Engineer: The target is the small ribosomal subunit protein bS18m from Agaricomycetidae, possibly just one domain of it.

Target sequence: MSRMDHMIRTKPRQVAKTSRQARKTDIFYQLGIDPLSMATNASVLSEYVTEMGLIKPRLITNLTVKSQRKIGKAIRRARMMGVLPIFHKLWA

Starting minibinder: HGELAREIRRLVREVKRVLRDPEAQRAAADRILSRAERIMRRAARAGSPDPRFVRIGLDILVAQLSRMEFSPSQRRRYRGLERAAAELRRRYNQ

Predicted structure:
Amino acid sequence: MSRMDHMIRTKPRQVAKTSRQARKTDIFYQLGIDPLSMATNASVLSEYVTEMGLIKPRLITNLTVKSQRKIGKAIRRARMMGVLPIFHKLWA
Amino acid sequence: HGELAREIRRLVREVKRVLRDPEAQRAAADRILSRAERIMRRAARAGSPDPRFVRIGLDILVAQLSRMEFSPSQRRRYRGLERAAAELRRRYNQ
């Protein structure tokens, strides 16, 4: 709706938090839960996947590097198990 | 983080601890369910400073609770918590 003709792009690019900074926002770190254990939990995993089925980047997830790697693995495992769709989240 | 987030963290940690020991699970089950029910009721009210953290934390709490051994009446309480978490997620995400 808002059409900023010449300044569509925002201010400086955001960068992902370091893992130390992310500890305060990483729910798996905060709760002491291994993200890989969520491979059977579609509702939790869906928070980390886009509508296109892509794994959200750390800039969006605010997870530590370790948790991000593990949630990605959990998502891939869930897809192999049939818990999550691979590509067709919205193409029905 | 707010007080509700800290309560969720403490309860998840307690559930993790008792999952290692069936007798500890049975001894703590009613207290754990009561604390989870109180947390869920508070989460249903507006005003959490980090509502996304709380919602995901509740889903994780319910996932940990699903691993506990419950009596039939305790299982009914657990299923109520499961439904409440799902409703809260729908309300704030959709």

Analyst: Every structure and outcome here comes from a computed prediction, and none from a binding measurement.

Engineer: The first trial changes the binder's Val12 to Phe and Lys16 to Ala, both in helix 1. How does it fare?

Analyst: It scores below the starting design, which remains the current lead. Phe12 rests against the same target residues as valine, Leu31 and Ile33. Ala16 gives up the lysine's packing and its hydrogen bond to the backbone of target Gly32. That loss may matter, though the two substitutions can't be separated.

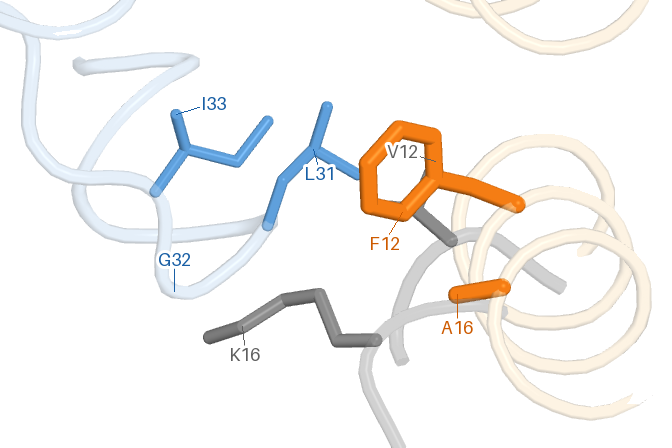
Binder Val12 to Phe and Lys16 to Ala by target Leu31, Gly32 and Ile33, with old side chains gray, new ones orange and target residues blue. Here and below, any dashes link polar atoms that lie close in one sampled model; a bond that most other predictions lack is treated as absent in the text.

Engineer: What about binder Gly57 to Glu, in helix 3?

Analyst: That scores far below the current lead. Gly57 just grazes the target's Ile27 and Leu31, and with glutamate the binder has no reliable placement. There is probably little room here, and burying a charge against hydrophobic residues would add to the cost.

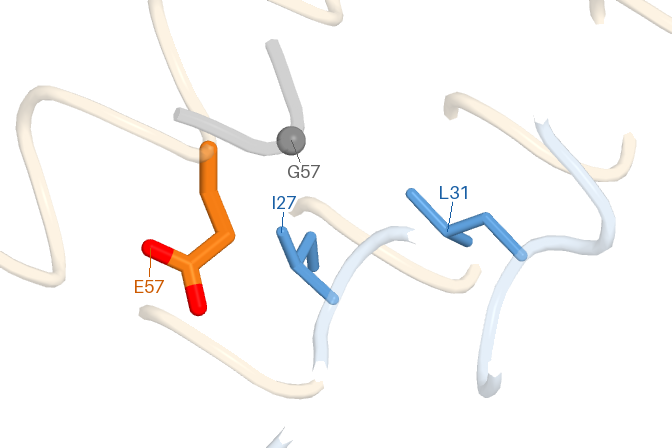
Binder Gly57 to Glu beside target Ile27 and Leu31.

Engineer: And Arg9 to Met in the binder's helix 1, with Arg89 to His in helix 4?

Analyst: The pair scores below the current lead. Met9 keeps the contact with target Leu31 but loses Gln30. His89 still lies against target Ser43 and adds hydrogen bonds to Ser46 and Glu47. Meanwhile, binder Val12 and Lys16 lose touch with target Ile33, which may outweigh those gains.

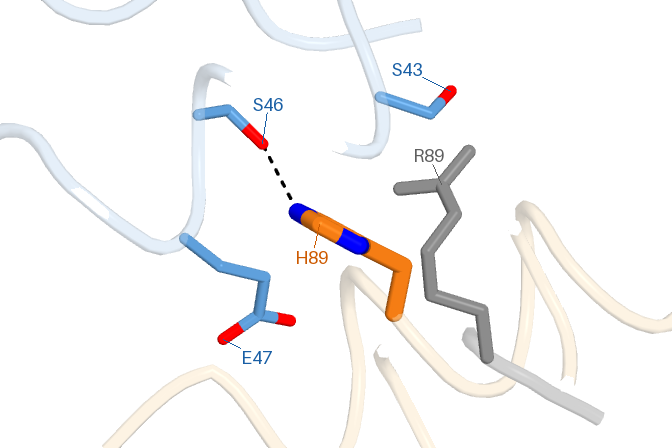
Binder Arg89 to His near target Ser43, Ser46 and Glu47.

Engineer: How does binder Phe53 to Trp do, in helix 3?

Analyst: It scores above the current lead and takes its place. Phenylalanine sits against the target's Ile27 and Gln30. Tryptophan keeps Ile27, reaches Leu31 and hydrogen-bonds to Gln30. Its larger ring system, with an NH donor, seems suited to a hydrophobic patch with a polar edge.

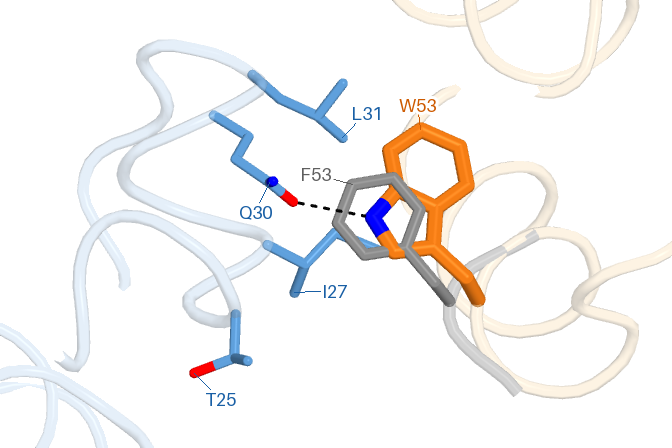
Binder Phe53 to Trp among target Thr25, Ile27, Gln30 and Leu31.

Engineer: With Trp53 kept, what do the binder's Ile56 to Val and Arg89 to Glu give?

Analyst: A design that scores below the current lead. Val56, in helix 3, touches target Ile27 and Glu47 just as isoleucine does. Arg89 only brushes target Ser43, whereas Glu89 brings a negative charge near Glu47. Repulsion is a plausible cause, although the smaller valine could contribute.

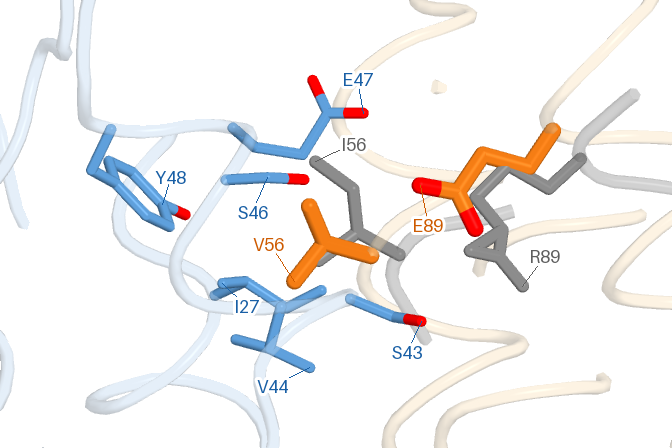
Binder Ile56 to Val and Arg89 to Glu, with target Ile27, Ser43 and Glu47 among the residues drawn.

Engineer: Next is Val62 to Thr with Gln64 to Ala, both in the binder's helix 3.

Analyst: This trial scores far below the current lead, with no dependable pose. Val62 has no lasting target contact, while Gln64 lies against target Ile33. Alanine may remove that support, or threonine may weaken the helix; the contacts don't settle it.

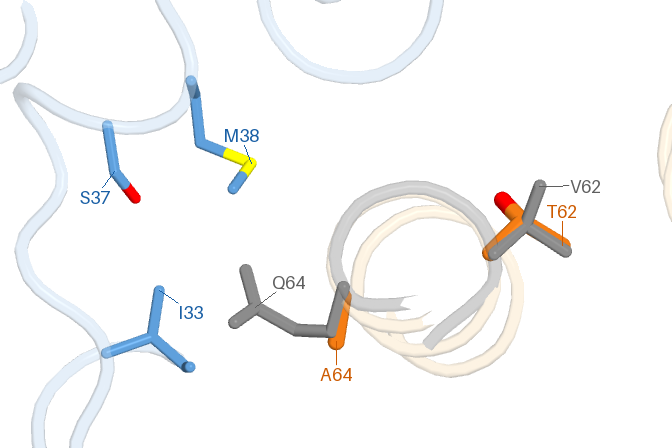
Binder Val62 to Thr and Gln64 to Ala, overlaid on the earlier design's pose, near target Ile33, Ser37 and Met38.

Engineer: What happens with Asp59 to Glu and Ile60 to Phe, in that same helix?

Analyst: The variant scores far below the current lead and can't be placed with confidence. Binder Asp59 only skims the target, but Ile60 nestles among target Ile27, Phe28, Leu31 and Ile33. A rigid aromatic ring may not fit that hydrophobic hollow, though Glu59 could share the blame.

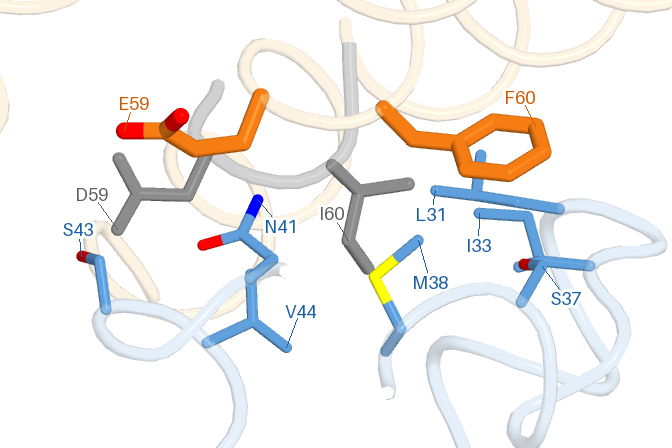
Binder Asp59 to Glu and Ile60 to Phe near target Leu31, Ile33, Asn41, Ser43 and Val44.

Engineer: Suppose binder Ile60 to Phe comes with Ala63 to Leu instead?

Analyst: It too scores far below the current lead, again without a trustworthy pose. Ala63 lightly touches target Met38 and Asn41, so leucine adds bulk close to the surface. Phe60 is common to both trials, which makes it the stronger suspect without isolating it.

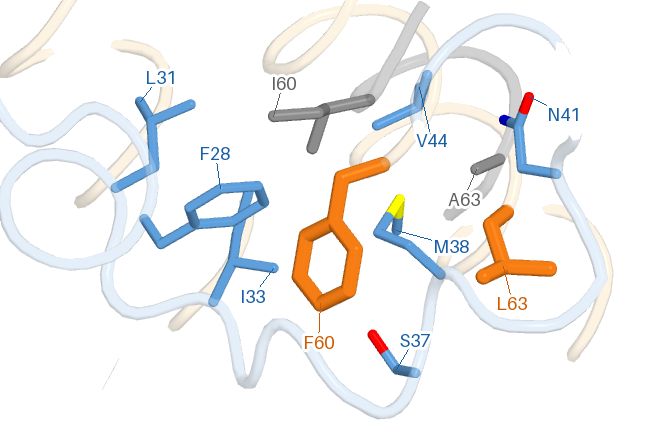
Binder Ile60 to Phe and Ala63 to Leu near target Phe28, Leu31, Ile33, Met38 and Asn41.

Engineer: How about Pro51 to Asp and Ile56 to Arg, in the binder's helix 3?

Analyst: Together they score above the current lead, and both are carried forward. Arg56 gives up isoleucine's contact with target Ile27 but lies along Glu47 and forms a salt bridge with it. That charge pairing is a likely benefit. Neither residue at binder position 51 makes steady target contact, though aspartate might help stabilize the start of the helix.

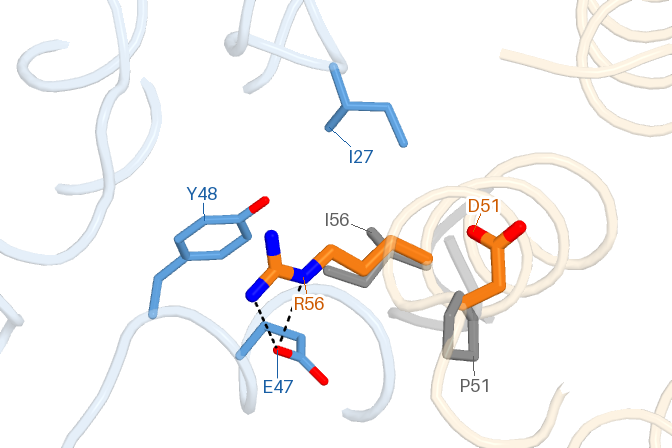
Binder Pro51 to Asp and Ile56 to Arg, with target Ile27, Glu47 and Tyr48.

Engineer: What if the binder takes Arg56 to Ile along with Gly57 to Trp?

Analyst: The result scores far below the current lead. Ile56 regains target Ile27 but forfeits the salt bridge. Trp57 covers target Ile27, Gln30 and Leu31, and binder Trp53 loses its hold on all of them. The new ring appears to displace the existing one, which fits the earlier sign that position 57 needs to stay small.

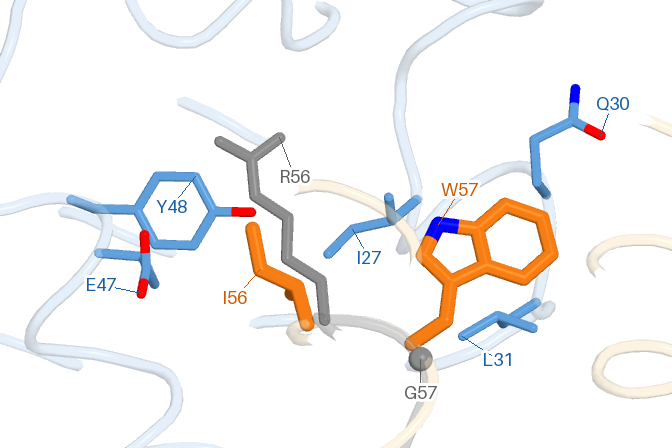
Binder Arg56 to Ile and Gly57 to Trp by target Ile27, Gln30, Leu31, Glu47 and Tyr48.

Engineer: Then there's binder Asp59 to Leu with Arg89 to Gln.

Analyst: That combination scores above the current lead and replaces it. Where aspartate hardly meets the target, Leu59 packs against Ser43 and Glu47, and it removes a negative charge near that glutamate. Arg89 hydrogen-bonds to target Ser43; Gln89 rests on that serine and bonds to its backbone, as well as to Ser46 and Glu47. Either substitution could help, but His89 makes similar bonds in a design that scores lower, so those bonds are no guarantee.

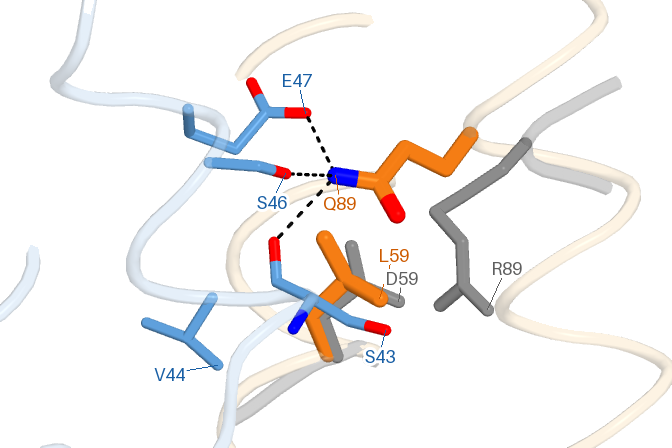
Binder Asp59 to Leu and Arg89 to Gln against target Ser43, Val44, Ser46 and Glu47.

Engineer: From there, how do binder Leu59 to Tyr and Gln64 to Asn compare?

Analyst: They score far below the current lead, leaving the pose uncertain. Tyrosine may be too bulky for leucine's place by target Ser43 and Glu47, and asparagine may be too short to reach Ile33. Both trials that shorten binder Gln64 lose a reliable pose, though each includes another substitution.

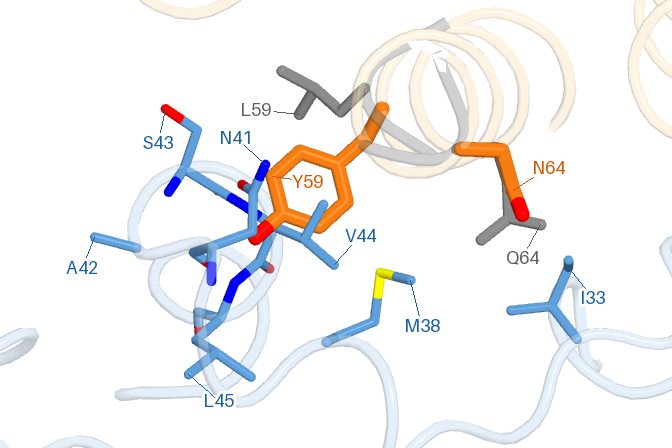
Binder Leu59 to Tyr and Gln64 to Asn, superimposed on the earlier design's pose, near target Ile33, Met38, Ser43 and Val44.

Engineer: And the binder's Arg9 to Glu with Ile60 to Leu?

Analyst: This one scores below the current lead. Glu9 touches target Leu31 as arginine does. Leu60 keeps all of isoleucine's partners, which now include target Val44, and adds Met38. However, binder Val12 and Lys16 come away from target Ile33, so leucine's different branching may shift how the helices sit.

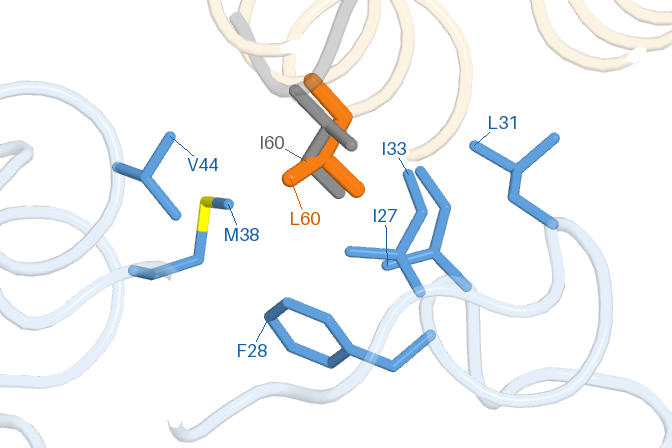
Binder Ile60 to Leu among target Ile27, Phe28, Leu31, Ile33, Met38 and Val44.

Engineer: What comes of Arg55 to His and Arg56 to Pro, in the binder's helix 3?

Analyst: The design scores far below the current lead. Both arginines form salt bridges with target Glu47; His55 offers just a hydrogen bond, and Pro56 touches only Ile27. Binder Trp53 also loses target Gln30 and Leu31. Proline lacks a backbone NH and may distort the helix, compounding the lost charge pairing.

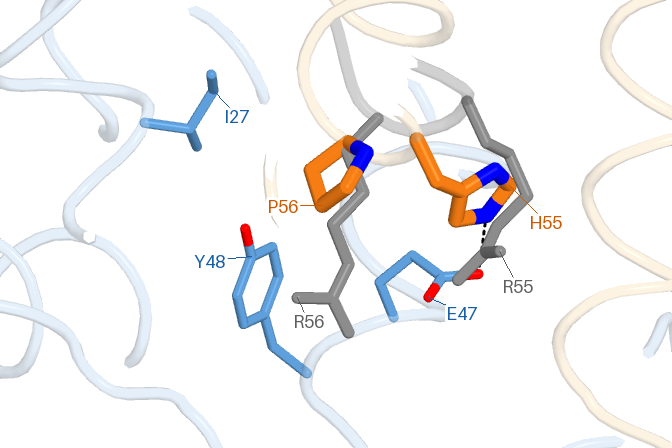
Binder Arg55 to His and Arg56 to Pro near target Ile27, Glu47 and Tyr48.

Engineer: How does binder Arg56 to Val fare with Ile60 to Ala?

Analyst: It scores below the current lead. Val56 meets target Ile27, Glu47 and Tyr48 but can't form a salt bridge. Ala60 scarcely reaches target Leu31 and Ile33, probably leaving the hollow underfilled. Either loss could explain the drop.

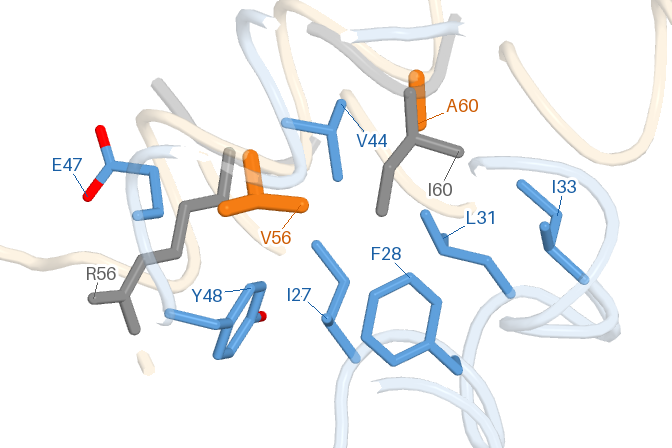
Binder Arg56 to Val and Ile60 to Ala, with target Ile27, Phe28, Leu31, Ile33, Val44, Glu47 and Tyr48.

Engineer: What about binder Arg9 to Leu and Ala63 to Glu?

Analyst: They score about level with the current lead, which stays. Leu9 adds target Gln30 to the Leu31 contact, and Glu63 lies against target Met38 and Asn41 as alanine does. Hydrogen bonds gained elsewhere come with lost packing, perhaps cancelling out. Position 63 apparently can hold a larger side chain.

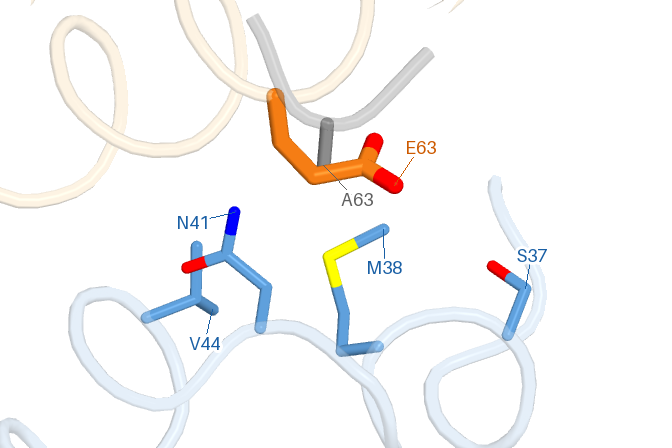
Binder Ala63 to Glu beside target Ser37, Met38, Asn41 and Val44.

Engineer: And Arg9 to Glu paired with Arg55 to Glu in the binder?

Analyst: The score is roughly unchanged, so the current lead holds. Glu9 keeps target Leu31. Glu55 swaps a salt bridge for a like charge near target Glu47, but binder Arg52 now pairs with that glutamate and may compensate. The tolerance of Glu9 here also points toward Leu60 as the cause of the earlier drop.

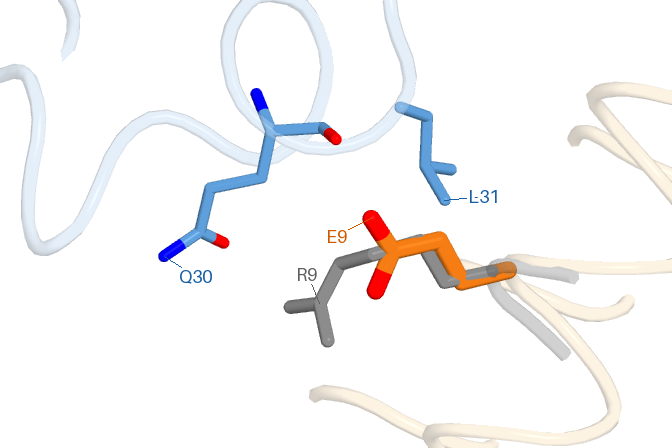
Binder Arg9 to Glu near target Gln30 and Leu31.

Engineer: What do binder Trp53 to Phe and Leu59 to Asp do?

Analyst: Restoring those starting residues scores far below the current lead. Phe53 loses the hydrogen bond to target Gln30 and the contact with Leu31, while Asp59 merely grazes target Ser43 and Val44. The drop agrees with tryptophan's earlier gain and suggests that Leu59 contributes too.

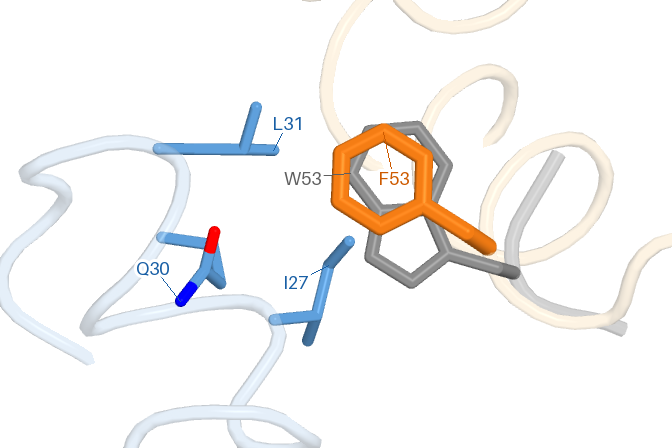
Binder Trp53 to Phe by target Ile27, Gln30 and Leu31.

Engineer: Which design comes out best overall?

Analyst: The one carrying Pro51 to Asp, Phe53 to Trp, Ile56 to Arg, Asp59 to Leu and Arg89 to Gln. It scores far above the start, and its interface is predicted with confidence.

Final sequence: HGELAREIRRLVREVKRVLRDPEAQRAAADRILSRAERIMRRAARAGSPDDRWVRRGLLILVAQLSRMEFSPSQRRRYRGLERAAAELQRRYNQ

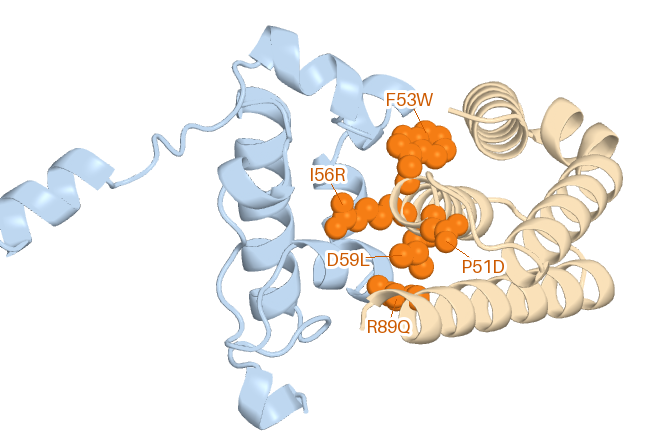
The whole final complex, with the target pale blue, the binder pale orange and side chains that differ from the start as orange spheres.

Engineer: So what does this target want from a binder?

Analyst: The predictions favor close coverage of the target's Ile27, Phe28, Leu31 and Ile33, mainly by helix 3. On the binder, that means isoleucine at 60, glycine at 57, and tryptophan at 53, which also hydrogen-bonds to target Gln30. Binder Val12, Lys16 and Gln64 flank the patch at target Ile33 and seem worth keeping.

Around target Ser43, Ser46 and Glu47, they favor a positively charged binder Arg56 with another arginine nearby, a hydrophobic Leu59 and a neutral, polar Gln89. Binder positions 9 and 63 look more forgiving.

They disfavor large side chains at binder position 57, an aromatic or tiny residue at 60, proline at 56, a shortened residue at 64, and acidic residues at 59 or 89. Only the preferences at 53 and 57 rest on single substitutions; the others are inferred from pairs.